# Tuning a nanobody against an Actinomycetes regulatory protein

The target, a regulatory protein from Actinomycetes (possibly just one domain): MEADVRDIPVVLSGWRLMVTEEPALKTREVDGTSEIVTDRDGVSQFVVSVFAKSKGQKGEEIRVTLGTDPGPGFEDGTLVELVGATVSPYSFKNGKGETVSGLAWRAAGLKPLG

The starting nanobody, numbered sequentially along its chain: QVQLQESGGGLVEAGGSLRLSCLGSGLLSSFNDMGWFRQAPGKEREFVASISRRGNNTNYADSVKGRFTISRDNAKNTVYLQMSSLKPEDTAVYYCAGSRPGKKLVWGQGTQVTVSS

This is the structural model for those sequences.
């Protein structure tokens, strides 16, 4: 297997995370059909976008797949923590033969900073 | 236990409009996101639209974007799907669903929408 996707635990202490797009139901396109994404137990996954900033570095927006509905209260601008954060590196060639690589961010949940 | 009941389906000509309603028998405000899904015979159930608890964030499948509008009235315990510019490929049973943390979606019974050419 040329790509070995693993959930690598991450430590985010010292990072500031701010919601930029509210959590929404995760969907994917399959042959023109938009399907929900669930785990093996049928629990729907959500996606949140957050701006991640560490002191002295330029921040960046990341999309985080959440293992469940995080509940209400995560409007744009909310400072948050990720519960059980992991990353999985990916690399594949798209339909143009270009290599696409990056990190897939996942978390078990989302909670307000405080 | 909250139950969801859809209504407003029926037969409509292509190009026409319908408004679907989804009424909760309990605390609909206990759901976070709510959504509409549809299933045509022999096909998988597909996502149509979703709306946040406060109504300020909506999402749509590409196939309905610009033609369908989801809305939510928590005081009336109801979620709506306004469908316009209907096409025969919109023919399906439409289901309302509600999301809660750590749980599977709660589904309604469905309402039939048939779009004639």
């Amino acid at each position: 297997m040329e790509a070995d996707v693993r959930d690598i635990p991450v430590v985010l202490s010292g990072w500031r995370l701010m919601v930029t797009e509210e959590p929404a139901l995760k969907t994917r396109e399959v042959d023109g059909t938009s399907e929900i994404v669930t785990d093996r137990d049928g629990v729907s996954q959500f996606v949140v976008s957050v701006f991640a900033k560490s002191k002295g570095q330029k921040g960046e927006e990341i999309r985080v797949t959440l293992g469940t509905d995080p509940g209400p209260g995560f409007e744009d601008g909310t400072l948050v923590e990720l519960v059980g954060a992991t990353v999985s590196p990916y690399s594949f060639k798209n339909g143009k033969g270009e290599t696409v690589s990056g990190l897939a961010w996942r978390a078990a949940g989302l909670k307000p900073l405080g | 236990q909250v139950q969801l009941q859809e209504s407003g389906g029926g037969l409509v000509e292509a190009g026409g409009s319908l408004r679907l309603s989804c009424l909760g028998s309990g605390l609909l405000s206990s759901f976070n996101d709510m959504g509409w899904f549809r299933q045509a015979p022999g096909k998988e159930r597909e996502f149509v639209a979703s709306i946040s608890r406060r109504g300020n964030n909506t999402n749509y499948a590409d196939s309905v974007k610009g033609r369908f509008t989801i809305s939510r009235d928590n005081a009336k315990n109801t979620v709506y799907l306004q469908m316009s510019s209907l096409k025969p490929e919109d023919t399906a049973v439409y289901y309302c669903a509600g999301s809660r943390p750590g749980k599977k979606l709660v589904w309604g019974q469905g309402t039939q929408v048939t779009v004639s050419s």

Every structure and outcome here was computed, with nothing measured in an assay.

## 1. S52N, N57Y and R100Q

This variant had higher predicted target affinity than the starting design and became the incumbent. In CDR2, S52 had only grazed the target's loop residue E22, whereas N52 hydrogen-bonded to it, and Y57 packed against E22 as N57 had. In CDR3, R100 had brushed the target's T68 and D69, and Q100 brushed only D69. Asparagine's longer reach offered a plausible explanation, but this variant alone could not divide the credit.

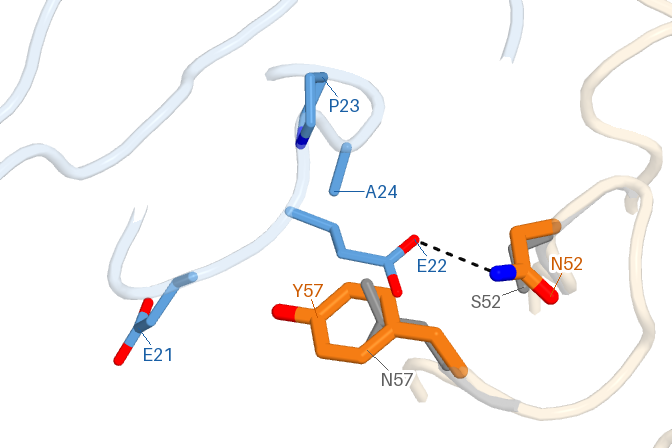
N57Y and S52N beside target residues E21 to A24, with old side chains in gray, new ones in orange and the target's residues in blue. In every panel, a dashed line is a polar contact in that particular model; only those that persist from model to model count as bonds in the text.

## 2. S99G

S99G made predicted binding much weaker. This CDR3 serine had hydrogen-bonded to the target's D69, and without it the nanobody had no reliable pose. Glycine has no hydroxyl to offer a carboxylate and also loosens the backbone, so either effect could have contributed.

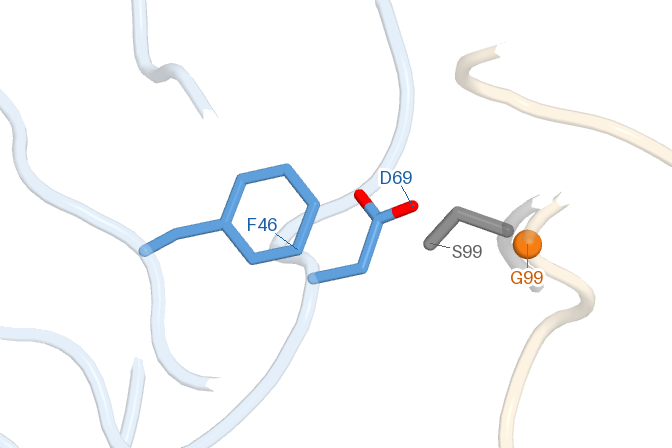
S99G near target F46 and D69, with the variant laid onto the earlier pose.

## 3. R54Q

In this binder, R54Q left predicted binding about the same, and the incumbent stayed. R54 in CDR2 had packed against the target's E75 and formed a salt bridge with it, while Q54 made a hydrogen bond instead. Elsewhere, the binder's E44 gained packing on target E35, and a like-charge approach between binder D62 and target E29 disappeared. A neutral donor seemed adequate here, though those shifts may have offset a loss.

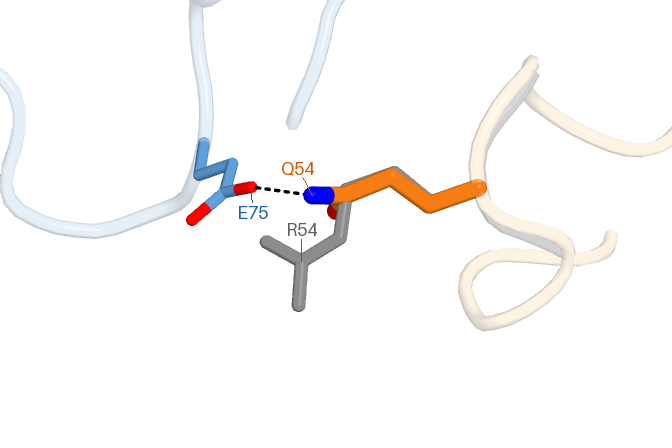
R54Q beside the target's E75.

## 4. N32G, D33N and K104F

Predicted affinity for this variant fell far below the incumbent's. In CDR1, N32 had hydrogen-bonded to target D69 and packed against D69, G71 and P72, while D33 rested on target F46. K104 in CDR3 had lain against target G42. No dependable pose remained. Removing the well-connected N32 side chain was a likely cause, but the other changes could not be cleared.

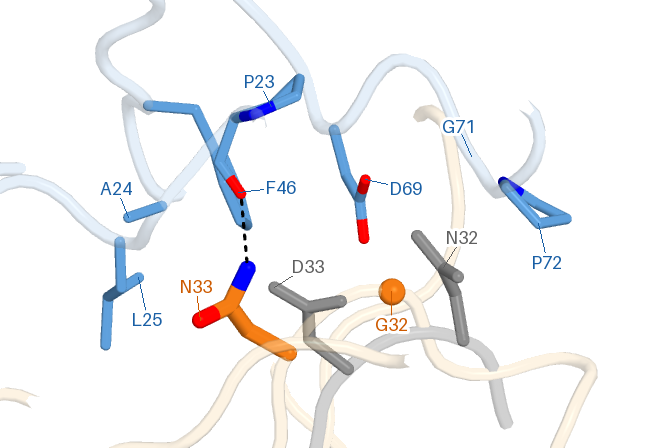
D33N and N32G among target residues including F46, D69, G71 and P72.

## 5. P101N

P101N weakened predicted binding sharply. The CDR3 proline had made only light contact with the target's T68, D69 and G71, yet the asparagine variant could not be placed with confidence. So little contact hardly explained the loss. Proline's ring restricts the backbone, and it may have held CDR3 in a shape that suited this target loop.

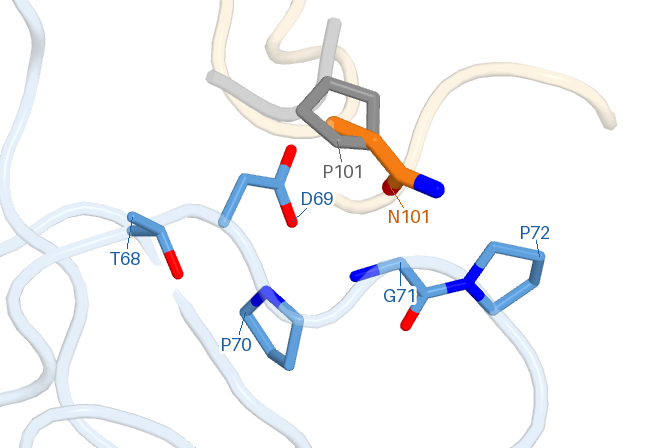
P101N beside the target loop from T68 to P72.

## 6. L105F

In this binder, L105F greatly reduced predicted binding. L105 in CDR3 had just skimmed the target's I36 and S44, and with phenylalanine the pose became uncertain. Both side chains are hydrophobic, so the trouble may have been shape: a broad, rigid ring cannot always fit where a leucine does.

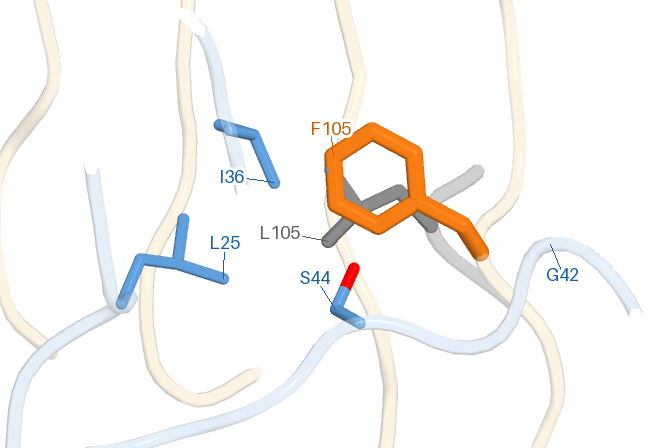
L105F with target L25, I36, G42 and S44.

## 7. N59I, S99A and L105D

This variant's predicted affinity was far lower than the incumbent's, and no convincing pose emerged. N59 in CDR2 had only brushed target A24. S99A removed the hydroxyl that bonded to target D69, and L105D put a charge where leucine had approached the target's hydrophobic I36. Either CDR3 change could have been costly, but none of the changes was isolated.

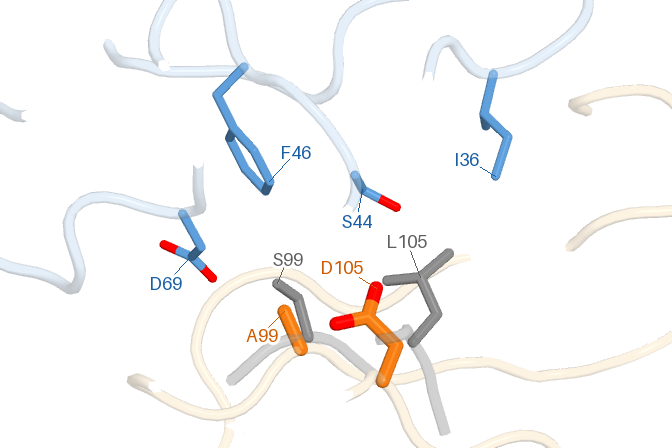
L105D and S99A near target I36, S44, F46 and D69, with the variant laid onto the earlier pose.

## 8. P101S

P101S made modelled binding much weaker. The nanobody still had a pose, in which serine replaced proline's glancing contacts with a hydrogen bond to the backbone of target D69. However, the binder's N32 lost its packing on target P72. Together with P101N, this suggested that proline's control of loop shape was worth more than an added polar contact.

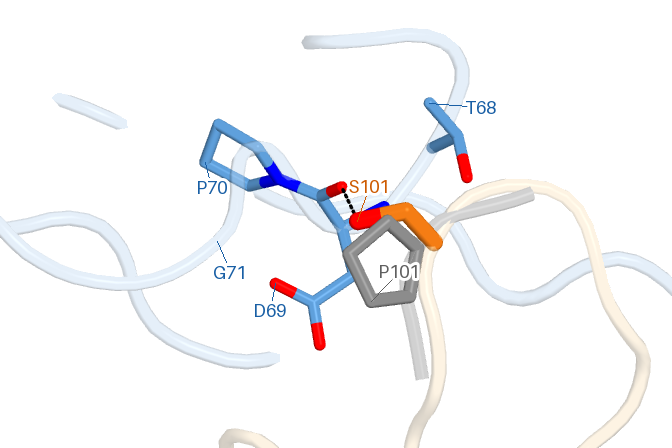
P101S beside target residues T68 to G71.

## 9. N52S

In this binder, restoring the original serine with N52S cut predicted binding steeply. The CDR2 asparagine had hydrogen-bonded to target E22, and the serine variant had no trustworthy pose. This isolated one change from the first variant: with Y57 and Q100 present, N52 mattered greatly, probably because its amide could reach a carboxylate that the shorter serine could not.

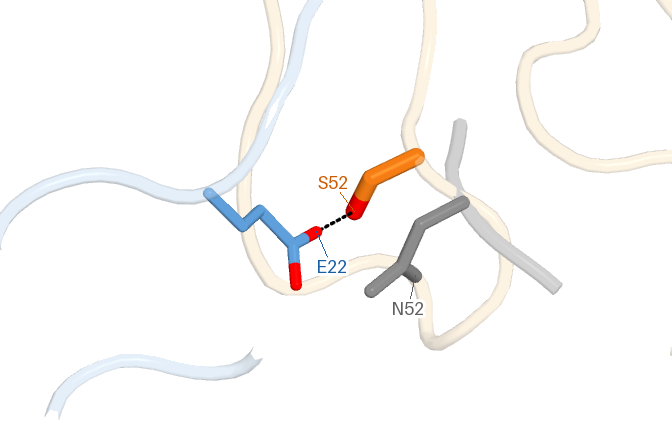
N52S beside the target's E22.

## 10. Y57F, K104R and L105N

Expected affinity for this variant was far below the incumbent's. Y57 had packed on target E22 and K104 on G42, while L105 had lightly touched I36 and S44. Y57F removed a hydroxyl, K104R kept the charge in a bulkier form, and L105N made a hydrophobic position polar. With no reliable pose, even the conservative changes could not be judged harmless.

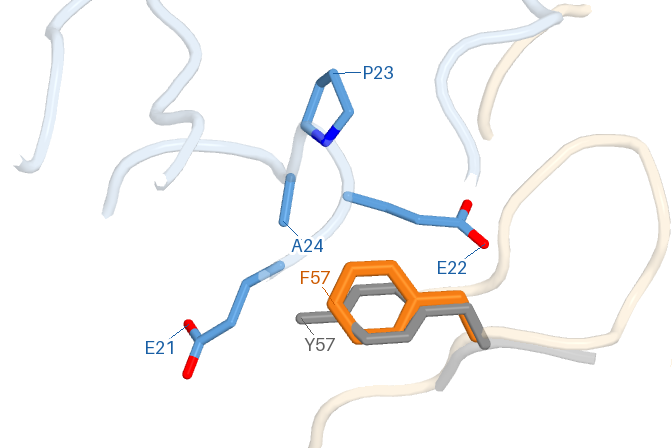
Y57F near target residues E21 to A24, with the variant laid onto the earlier pose.

## 11. N32F, S99D and L105K

Together, these changes made predicted binding far weaker and left the pose unresolved. N32 and S99 had both hydrogen-bonded to target D69. Phenylalanine has no side-chain donor, and an aspartate at 99 would be expected to repel D69. L105K also introduced a charge near the target's I36 and S44. Any of these could have contributed.

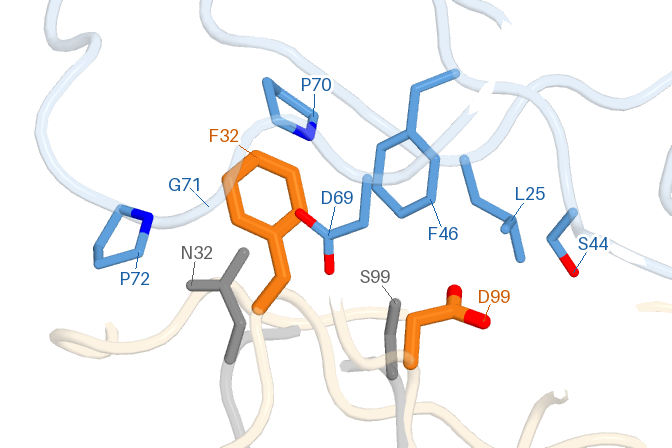
N32F and S99D near target F46 and D69 to P72, with the variant laid onto the earlier pose.

## 12. N59I, P101G and L105F

In this binder, the combination greatly reduced predicted binding, leaving no credible pose. The original residues had all touched the target only lightly: N59 at A24, P101 around D69, and L105 at I36 and S44. L105F had already been damaging alone, and glycine would give up proline's rigidity, so the result said little about N59I.

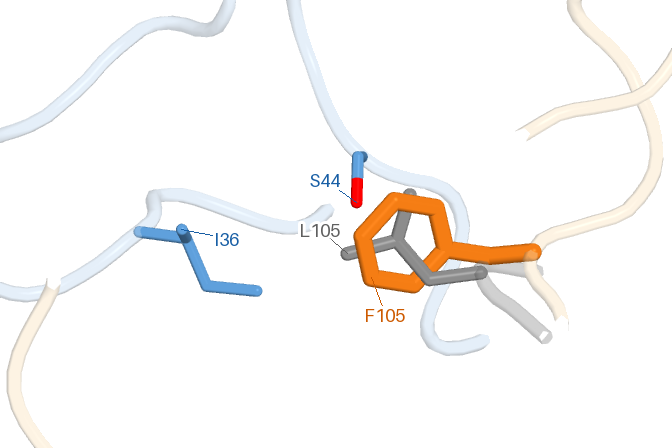
L105F near target I36 and S44, with the variant laid onto the earlier pose.

## 13. G102P

Variant G102P had much lower predicted affinity than the incumbent. G102 in CDR3 had made a backbone hydrogen bond to target T68, and the variant found no clear pose. Proline lacks a backbone NH and cannot adopt many of glycine's conformations, so it may have broken that bond or distorted the loop.

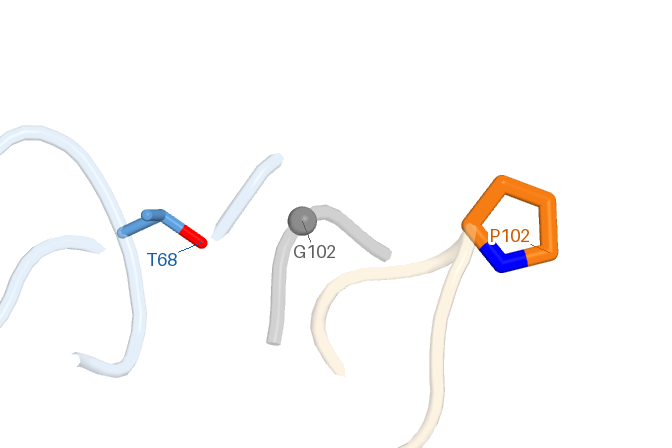
G102P near target T68, with the variant laid onto the earlier pose.

## 14. L28I

L28I made predicted binding stronger, and this variant became the incumbent. Neither leucine nor isoleucine at this CDR1 position made steady contact with the target, so the contacts did not explain the gain. An indirect effect on the shape of CDR1 was possible.

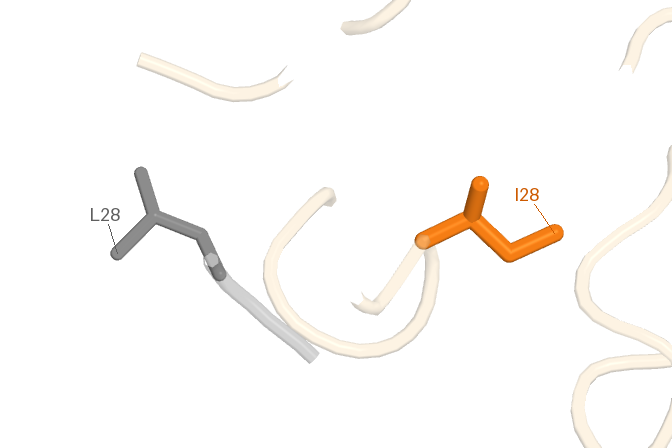
L28I with the old binder laid onto the new pose and no target residue close enough to draw.

## 15. S50N

In this binder, S50N lowered predicted binding drastically. S50 in CDR2 had no steady target contact, and the asparagine variant could not be confidently positioned, so no lost contact accounted for the result. The larger side chain may have crowded its neighbors or the approaching target.

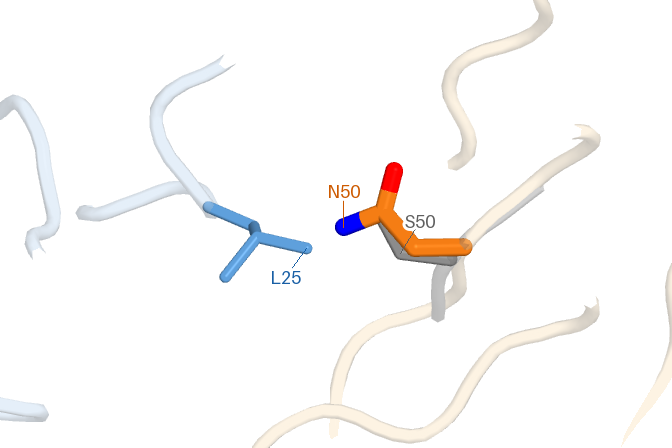
S50N with the target's L25.

## 16. D33I

Variant D33I had higher predicted affinity than the incumbent and replaced it. D33 in CDR1 had packed only on target F46, whereas isoleucine also reached A24 and L25. Those residues form a hydrophobic patch, which probably suited a branched hydrocarbon better than a carboxylate. Elsewhere, the binder's S99 gained packing on target F46 and D69, and its K104 gained a hydrogen bond to the backbone of target D41.

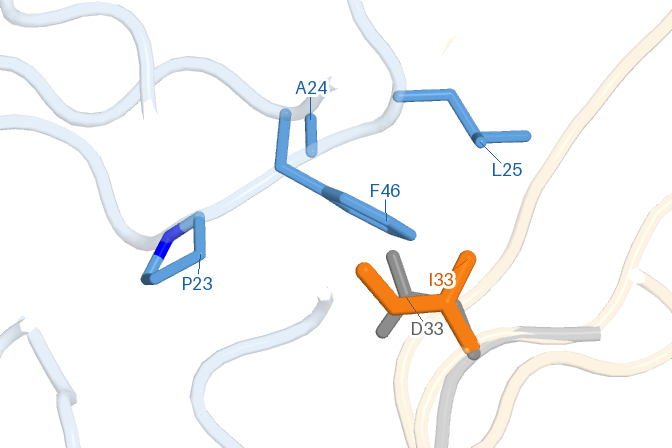
D33I with target P23, A24, L25 and F46.

## 17. N52G, S99K and P101V

These changes made predicted binding much weaker, with no dependable pose. N52 had hydrogen-bonded to target E22, S99 had bonded to D69 while packing on it and F46, and P101 had rested against D69. Lysine could in principle pair with D69, but may have been too long for serine's place. All these positions had already proved sensitive individually, so blame could not be assigned.

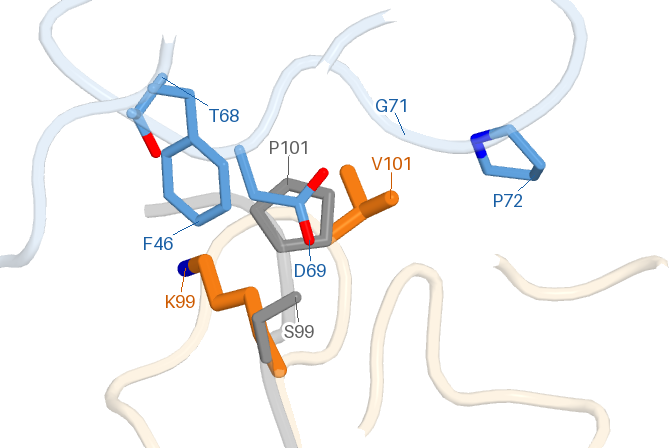
S99K and P101V near target F46, T68, D69, G71 and P72, with the variant laid onto the earlier pose.

## 18. I33Y

In this binder, I33Y reduced predicted binding, and the incumbent stayed. Tyrosine kept contact with target F46, packed on P23 and D69, and hydrogen-bonded to the P23 backbone, but gave up isoleucine's contacts with A24 and L25. The extra S99 packing and the K104 bond to target D41 also vanished. The larger ring apparently fitted the patch less well and may have displaced CDR3.

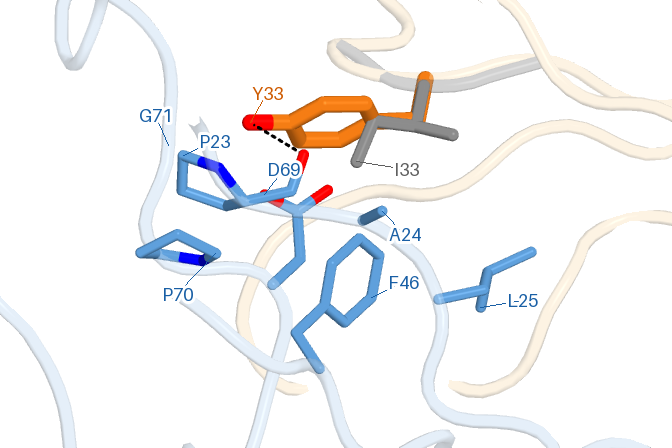
I33Y among target residues including P23, A24, L25, F46 and D69.

## The final design

The best design carried L28I, D33I, S52N, N57Y and R100Q. Its predicted binding was far better than the starting design's, and its modelled interface was confident.

The final sequence: QVQLQESGGGLVEAGGSLRLSCLGSGLISSFNIMGWFRQAPGKEREFVASINRRGNYTNYADSVKGRFTISRDNAKNTVYLQMSSLKPEDTAVYYCAGSQPGKKLVWGQGTQVTVSS

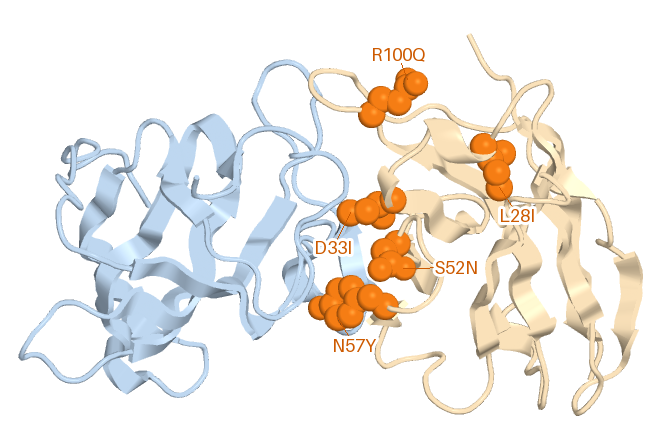
The whole final complex, with the target in pale blue, the binder in pale orange and side chains that differ from the start as orange spheres.

## What this target wants from a binder

The predictions favored neutral hydrogen-bond donors facing the target's acidic loop residues: binder N52 for E22, and N32 and S99 for D69. Single changes supported N52 and S99, while N32 was only changed alongside others. Opposite target E75, arginine and glutamine did about equally well.

At the target's A24, L25 and F46 patch, the predictions favored a medium-sized hydrophobic side chain at binder position 33, where isoleucine beat both aspartate and tyrosine. They also favored keeping P101 and G102 against the target's T68 and D69, probably for backbone shape, and L105 beside target S44. I28 helped for reasons the contacts left open.

Other parts of the modelled interface were never tested in isolation. Binder Y57 packed on target E22, R53 on P72, and K104 along D41 to V43. The framework engaged target strands, with F37 on I36, E46 on T33, and F47 on T27 and S34, including a backbone-to-backbone hydrogen bond to S34.

The predictions argued against shortening N52, removing the S99 hydroxyl, replacing P101 or putting proline at 102, and against the bulkier N50, Y33 and F105. Light contact did not make a position safe to change, and a new hydrogen bond did not ensure better predicted binding when existing packing was lost.